Scientist: The target is an XRE family transcriptional regulator from Hymenobacter, possibly just one domain of it: MAAPHSSTFLLELARRLKAVREARGQTLQEVYDETGIHVARLETGRRSVALRTVALLCRYYQVELGQLVAGLEQLLLEQQSQP

The starting binder is a nanobody, numbered sequentially along its chain: DVQLQASGGGSVQAGGSLRLSCVASQNISSFRWMGWYRQVPGSQRERVALIISEALFYAGSVEGRFTISRDNAKNSIYLQMNNLKPEDSAVYYCRAASDSDYWGQGTQVTVSS

Modelled complex:
């Protein structure tokens, strides 16, 4: 069950991180073993993640941080606009 | 179930361009992500480009030369390949992920010097 403070922004970021890991054919355990980052928790989208942590994952996954986060800020506006 | 049809391969001289297409049998907005991979005989498939929502990712060897794009109305993704080099010669595969992982049939790209 999603936490009360989950956001569309965090859910989409988590989805993209999961997709990159899947496209690389890597398991959650493999990424944790190699980076020390609990990506399973990040991939739930239920809590904030430090930008530095996302950047470290991007370096590890060999993807551009700017592309990973492209357009995410618009989801904050949509969240704020919801009745 | 889900079917992916890749096309657009062919032979071209170095420096040339090709555009690959991948048509899905279902609405592509339902996939978590799609992408292009390539394989030369004797090697593992190499990730070339990914599209995840609005995010686009490329292998370093093709960045600046290849562009992945999506047309939801045609249930298709594309790979525009410019400034082709002989090392780009490979069978190219499209891939899509939802609850399951799907691969299209390959399309051969051959770049001659």
């Amino acid at each position: 069950m999603a936490a009360p403070h989950s956001s569309t922004f965090l859910l989409e970021l988590a989805r993209r991180l999961k997709a990159v890991r899947e496209a690389r054919g890597q398991t959650l355990q493999e990424v944790y073993d190699e980076t020390g980052i609990h990506v399973a928790r990040l991939e739930t989208g239920r809590r904030s993640v430090a930008l530095r942590t996302v950047a470290l994952l991007c370096r590890y996954y060999q993807v551009e941080l700017g592309q990973l986060v492209a357009g995410l800020e618009q989801l904050l506006l949509e969240q704020q606009s919801q009745p | 179930d889900v079917q992916l049809q890749a096309s657009g391969g062919g032979s071209v001289q170095a420096g040339g361009s090709l555009r690959l297409s991948c048509v899905a049998s279902q609405n592509i907005s339902s996939f978590r992500w799609m992408g292009w991979y390539r394989q030369v005989p004797g090697s593992q498939r190499e990730r070339v480009a990914l599209i995840i929502s609005e995010a686009l990712f490329y292998a370093g060897s093709v960045e600046g030369r290849f562009t992945i794009s999506r047309d939801n109305a045609k249930n298709s993704i594309y790979l525009q390949m410019n400034n082709l080099k002989p090392e780009d010669s490979a069978v190219y595969y499209c891939r899509a992920a939802s609850d399951s992982d799907y691969w299209g049939q390959g399309t051969q790209v051959t770049v001659s010097s």

How does it sit?

Colleague: Every structure and binding effect here is a computational prediction, not a measurement. The binder lies against a target helix running through Glu12 to Ala23. In CDR1, Arg32 forms a salt bridge with the target's Glu22, and Trp33 rests on the helix. In CDR2, Leu50, Ile52 and Ala55 pack along it, while Phe57 reaches a nonpolar patch around the target's Val63 and Leu68. Framework Tyr37 hydrogen-bonds to the backbone of target Ala23.

Scientist: The first trial is Ser53→Gly/Leu56→Phe/Arg95→His. Ser53 hydrogen-bonds to the target's Glu12, the Leu56 backbone bonds to its Gln67, and Arg95 in CDR3 brushes its Glu22 and Ala23. Is this a predicted improvement in binding?

Colleague: No, a large regression, with no reliable pose. Glycine has no hydroxyl to offer Glu12, which may matter, but three simultaneous replacements leave the cause open. The starting binder remains the working design.

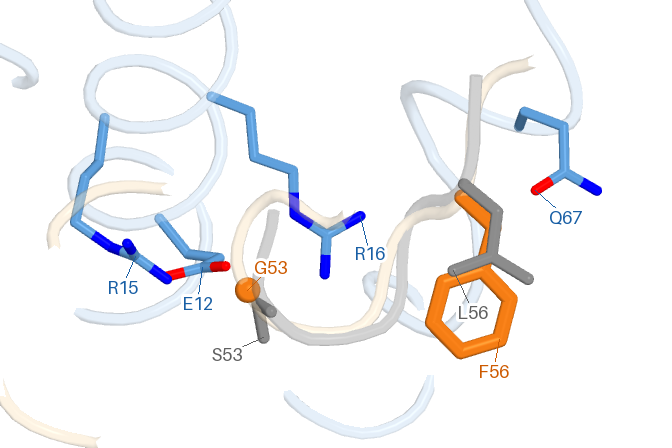
Ser53→Gly and Leu56→Phe with target Glu12, Arg15, Arg16 and Gln67; in the close-ups, old side chains are gray, new ones orange and target residues blue. Only one of the repeated predictions is pictured each time, with dashes for its possible hydrogen bonds; the text follows the consensus of the predictions, so the two can differ.

Scientist: Glu54 in CDR2 only grazes the target's Arg16, Ala70 and Gly71. What is the predicted verdict on Glu54→Ser?

Colleague: Unfavourable; binding goes down, and the placement becomes uncertain. Such light contacts explain little, though the acid may provide some attraction to Arg16. Glu54 stays.

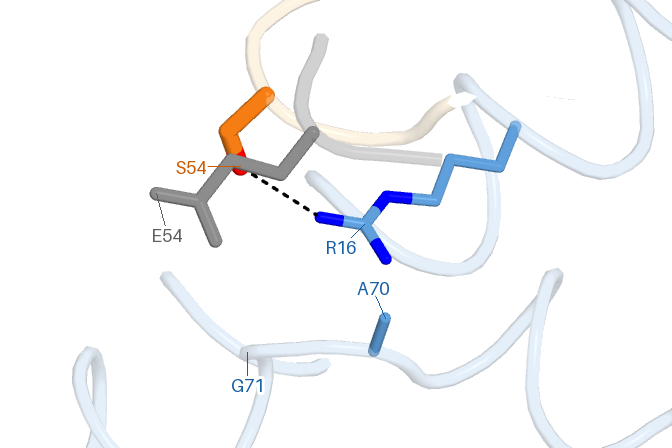
Glu54→Ser with target Arg16, Ala70 and Gly71.

Scientist: Next is Leu56→Val/Phe57→Ile/Asp101→Glu. Leu56 has its backbone bond, Phe57 lies against the target's Val20, Val63, Gln67 and Leu68, and Asp101 in CDR3 has no lasting contact. Does this strengthen or weaken the modelled complex?

Colleague: It strengthens it greatly and becomes the working design. Ile57 gives up Val20 but keeps the other three partners. Val56 just skims Gln67, and Glu101 just skims Glu22. The binder gains hydrogen bonds from the Tyr58 backbone to target Gln67, from Arg95 to the backbone of target Ala23, and from framework Arg47 to the backbone of target Gln62. Arg47 also escapes a like-charge encounter with the target's Arg24. Perhaps the smaller isoleucine lets the binder settle better, but this trial isolates no single replacement.

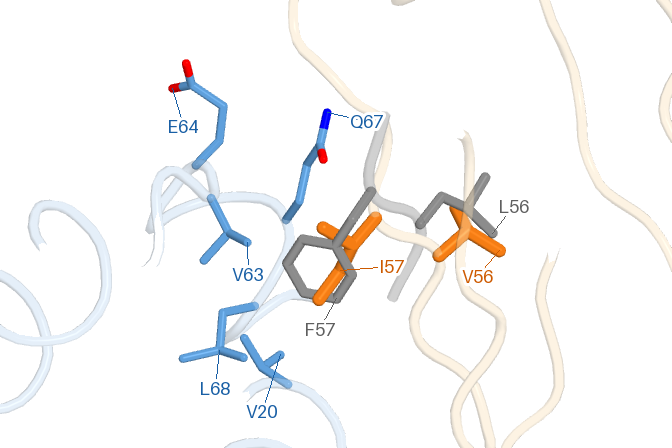
Phe57→Ile and Leu56→Val with target Val20, Val63, Glu64, Gln67 and Leu68.

Scientist: Tyr58 in CDR2 now bonds to the target's Gln67 through its backbone. Is Tyr58→Arg a gain or a loss for predicted binding?

Colleague: Seemingly a loss, so Tyr58 stays. The backbone bond survives, but the binder's Glu63 loses a hydrogen bond to Gln67, and its Arg47 is again near the target's Arg24. A side chain can apparently disturb neighbouring contacts even when its own bond holds.

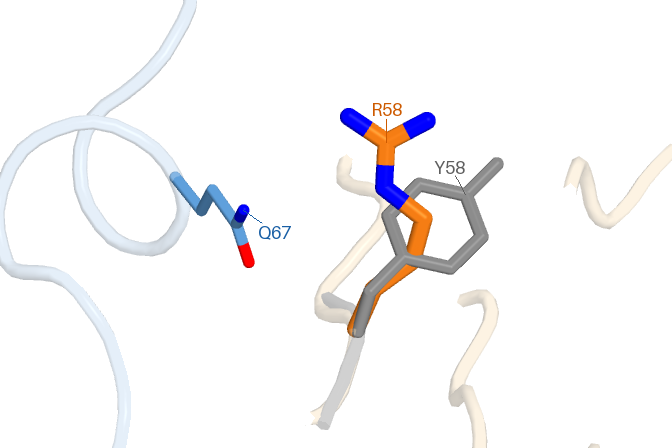
Tyr58→Arg with target Gln67.

Scientist: Consider Ser53→Asn/Ala55→Gln/Ile57→Asn, all in CDR2. Ser53 bonds to the target's Glu12, Ala55 sits against its Arg16, and Ile57 covers its Val63, Gln67 and Leu68. Is binding expected to improve?

Colleague: No, it regresses sharply, and no convincing pose emerges. Asparagine at 57 would bring a polar amide to a greasy patch, and glutamine at 55 might crowd Arg16. Any of the three could contribute, and none is kept.

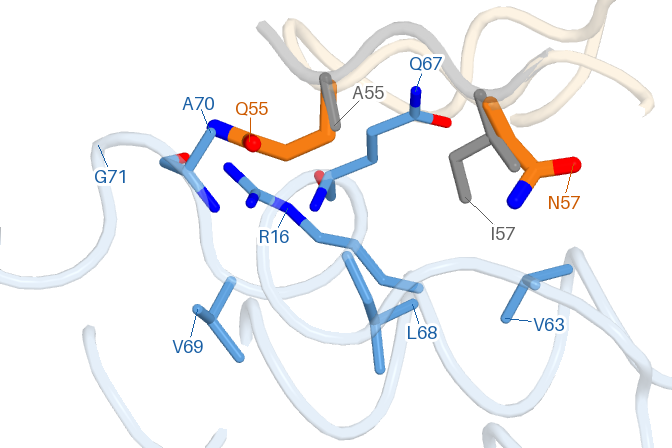
Ile57→Asn and Ala55→Gln, laid onto the earlier design's pose, with target Arg16, Val63, Gln67, Leu68, Val69, Ala70 and Gly71.

Scientist: Val56 hardly touches the target's Gln67. What verdict do the predictions give Val56→Leu, which restores the original residue?

Colleague: Favourable; binding goes up, and this becomes the working design. Leucine also only grazes Gln67, so the contacts don't explain the gain. It may suit the loop's shape better. The earlier gain therefore probably came from Ile57, Glu101 or both.

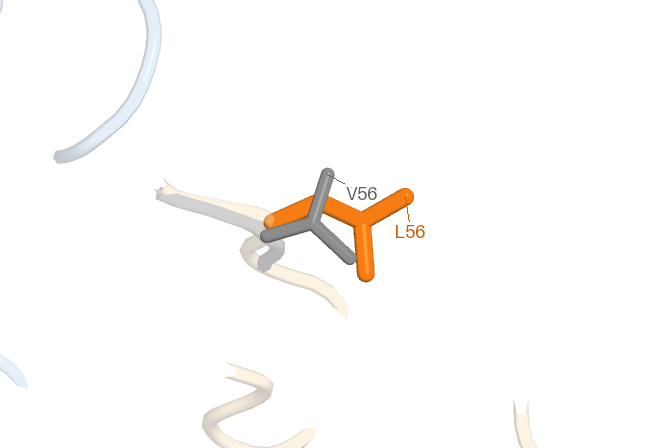
Val56→Leu, with no target residue close enough to be drawn.

Scientist: Now Ile52→Asp/Leu56→Ile/Arg95→Lys. Ile52 packs against the target's Arg16 and Ala19, Leu56 skims its Gln67, and Arg95 bonds to its Ala23 backbone. Is the predicted complex stronger or weaker?

Colleague: Much weaker, with no dependable placement, so all three are dropped. Aspartate might seem a good partner for Arg16, but it puts a charge where a hydrocarbon side chain was packing. Lysine may also fail to reproduce arginine's bond. Their effects can't be separated.

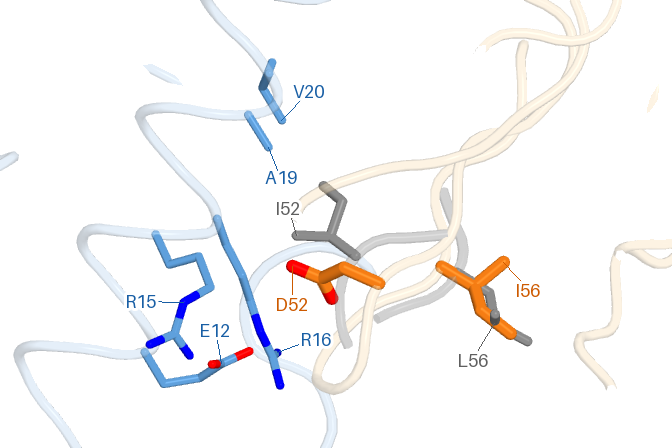
Ile52→Asp and Leu56→Ile, laid onto the earlier design's pose, with target Glu12, Arg15, Arg16, Ala19 and Val20.

Scientist: What about Ile57→Tyr alone, where isoleucine meets the target's Val63, Gln67 and Leu68? A computed gain or loss?

Colleague: Seemingly a heavy loss, without a trustworthy pose. Phenylalanine fitted here in the starting design, so the ring alone is an incomplete explanation. Tyrosine's hydroxyl probably adds length and polarity that this patch accommodates poorly. Ile57 stays.

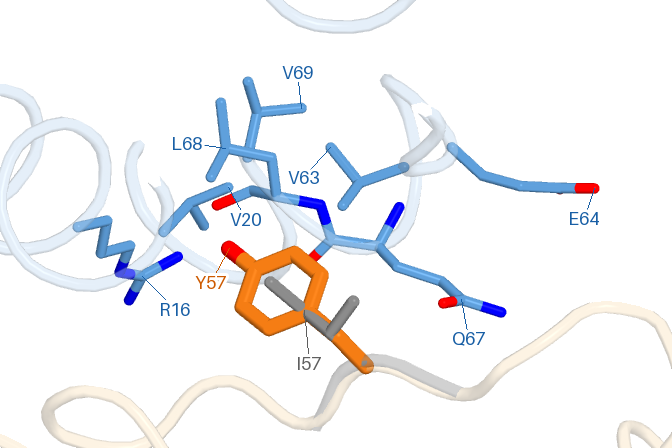
Ile57→Tyr, laid onto the earlier design's pose, with target Arg16, Val20, Val63, Glu64, Gln67, Leu68 and Val69.

Scientist: Arg32 pairs with the target's Glu22, but also lies near its positively charged Lys18. Does Arg32→Asn improve predicted binding?

Colleague: No, it is a large regression, and the binder finds no clear position. Short, neutral asparagine removes the repulsion along with the salt bridge, and the bridge appears to be worth more. Arg32 is retained.

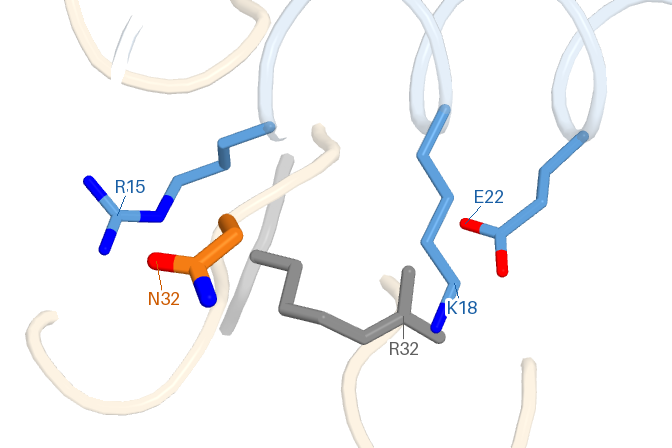
Arg32→Asn, laid onto the earlier design's pose, with target Arg15, Lys18 and Glu22.

Scientist: Ile52 rests on the target's Arg16 and Ala19. What is the computed verdict on Ile52→Tyr?

Colleague: Very unfavourable; binding drops and the pose is unreliable. The ring is probably too bulky against the helix. Together with the aspartate variant, this suggests a need for something compact and nonpolar, so Ile52 remains.

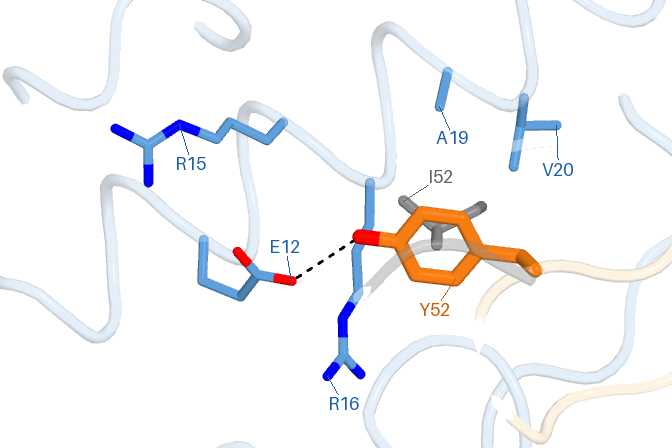
Ile52→Tyr with target Glu12, Arg15, Arg16, Ala19 and Val20.

Scientist: Trp33 covers the target's Ala19, Glu22 and Ala23, and hydrogen-bonds to Glu22. Does Trp33→Asp strengthen or weaken the modelled complex?

Colleague: It weakens it severely, leaving no credible pose, and is set aside. Aspartate likely leaves the two alanines uncovered, and it puts an acid in place of a hydrogen-bond donor beside the acidic Glu22.

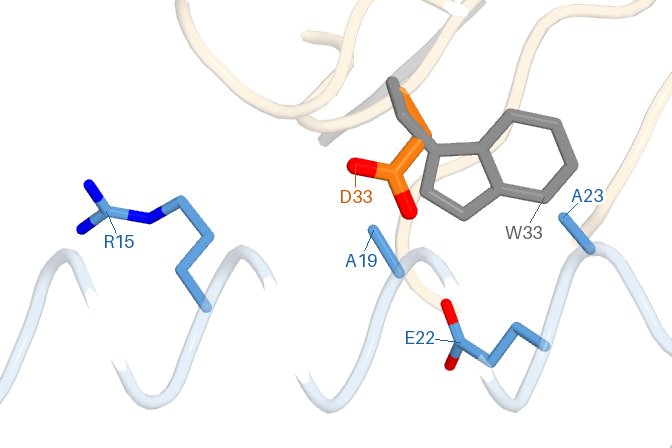
Trp33→Asp, laid onto the earlier design's pose, with target Arg15, Ala19, Glu22 and Ala23.

Scientist: Take Trp33→Ser/Ser53→Val/Tyr58→Phe. Trp33 has those same contacts, Ser53 bonds to the target's Glu12, and the Tyr58 backbone bonds to its Gln67. Is that a predicted gain or loss?

Colleague: Seemingly a large loss, with the placement unresolved. Serine lacks tryptophan's broad face and valine cannot donate a side-chain bond to Glu12, though neither is isolated here. The working design is unchanged.

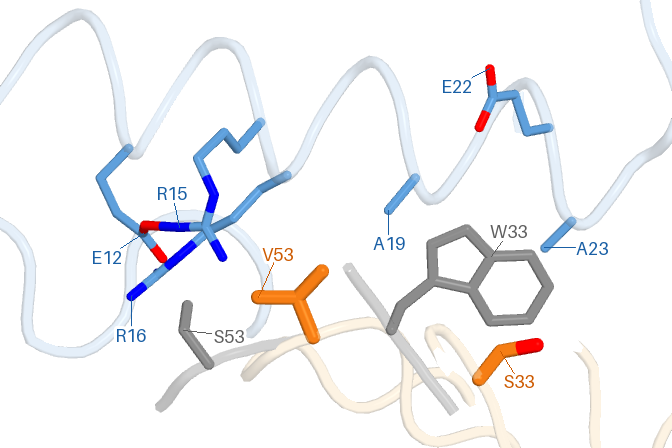
Trp33→Ser and Ser53→Val with target Glu12, Arg15, Arg16, Ala19, Glu22 and Ala23.

Scientist: Trp33→Leu puts an aliphatic side chain where the ring meets the target's Ala19, Glu22 and Ala23. Is an improvement expected?

Colleague: No, a major regression, so it isn't adopted. Leu33 holds no steady contact, and the pose shifts. The binder's Arg32 leaves the target's Glu22 and Lys18, pairing with Glu12 and pressing against the like-charged Arg15. Binder Tyr37 loses its bond to the Ala23 backbone. Tryptophan seems to fix where the binder sits along the helix.

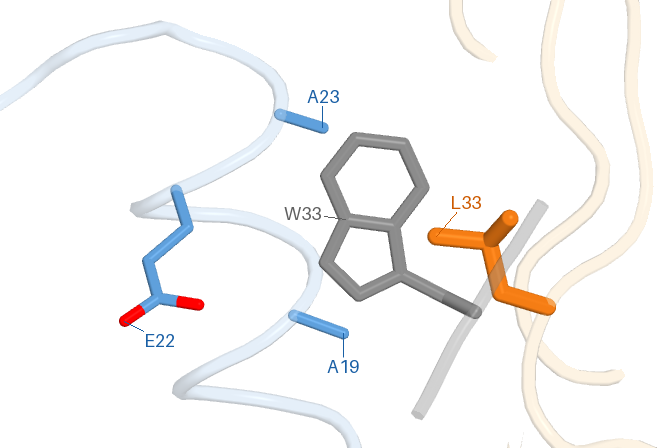
Trp33→Leu with target Ala19, Glu22 and Ala23.

Scientist: And the predicted verdict on Trp33→Met, a more flexible side chain in place of the same ring contacts?

Colleague: Strongly unfavourable. The binder takes a different pose, with no persistent contact from Met33. Nonpolar character alone appears insufficient, since neither methionine nor leucine offers the flat surface or the NH that can bond to the target's Glu22. Trp33 stays.

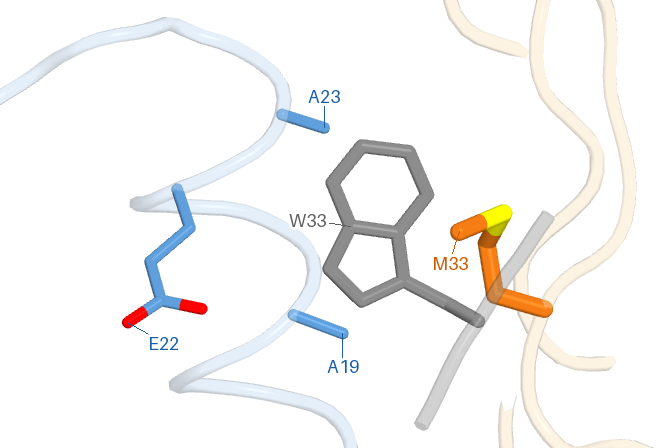
Trp33→Met with target Ala19, Glu22 and Ala23.

Scientist: Arg32→His changes the residue that bridges to the target's Glu22, near its Lys18. Does the computed complex get stronger or weaker?

Colleague: Far weaker, and His32 makes no stable contact. Histidine is shorter and mostly uncharged at neutral pH, so, like asparagine, it presumably cannot sustain the salt bridge. Arginine is kept.

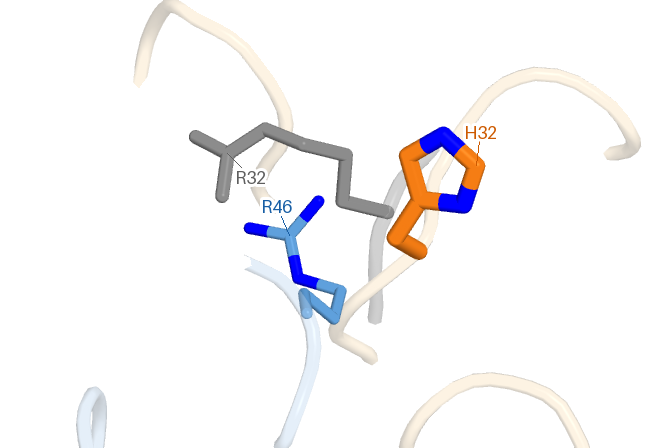
Arg32→His, with the old binder laid onto the new pose and target Arg46 drawn.

Scientist: Then there is Ser53→Thr/Ile57→Leu/Tyr58→Phe. Ser53 bonds to the target's Glu12, Ile57 packs on its Val63, Gln67 and Leu68, and the Tyr58 backbone bonds to Gln67. A gain or a loss in the predictions?

Colleague: Seemingly a large loss, so it is not carried forward. Thr53 and Phe58 preserve their hydrogen bonds, and Leu57 still meets Gln67 and Leu68. But Leu57 misses Val63, and the binder's Arg47 loses its bond to the target's Gln62 backbone. Isoleucine's branching may fit this corner better, although the other two replacements could share the blame.

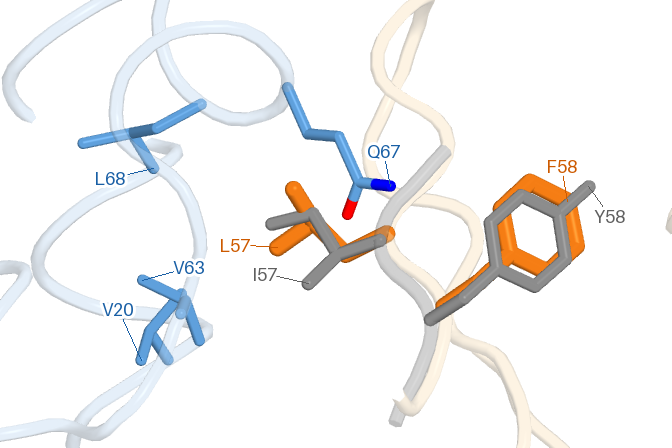
Ile57→Leu and Tyr58→Phe with target Val20, Val63, Gln67 and Leu68.

Scientist: Which design comes out best overall?

Colleague: The working design from the sixth trial, which differs from the start only by Phe57→Ile/Asp101→Glu. It is predicted to bind far better, with a confidently modelled interface. Its sequence is: DVQLQASGGGSVQAGGSLRLSCVASQNISSFRWMGWYRQVPGSQRERVALIISEALIYAGSVEGRFTISRDNAKNSIYLQMNNLKPEDSAVYYCRAASDSEYWGQGTQVTVSS

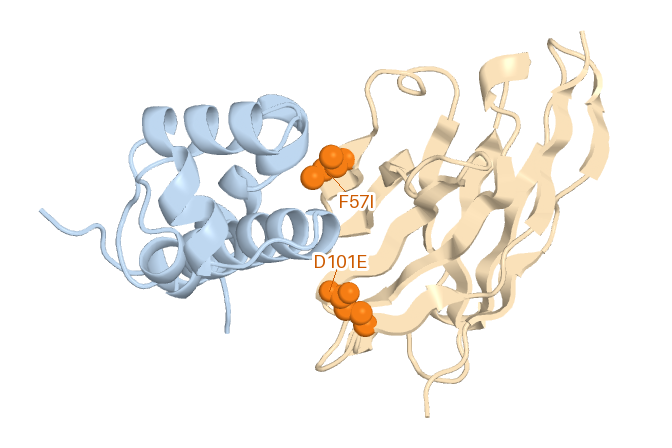
The whole final complex, with the target pale blue, the binder pale orange and the side chains that differ from the start as orange spheres.

Scientist: So what does this target want from a binder?

Colleague: Along the target's helix, the predictions favor a long, positive arginine at binder position 32 for Glu22, and tryptophan at 33 to cover Ala19 and Ala23 while bonding to Glu22. They favor compact, nonpolar isoleucine at 52 against Arg16 and Ala19, and isoleucine at 57 on the Val63 and Leu68 patch.

In the binder's supporting positions, they prefer Glu54 to serine, Leu56 to valine and Tyr58 to arginine. The best design also uses Tyr37, Arg47 and Arg95 to bond to the target's backbone, and Ser53 to bond to its Glu12. Ser53, Ala55, Arg95 and Glu101 are only examined in combinations, so their individual worth is less certain.

The predictions argue against short, neutral residues at 32, smaller substitutes for Trp33, and tyrosine at 52 or 57. Small polar residues at those two positions look unpromising too, and even conservative replacements can be costly when made together.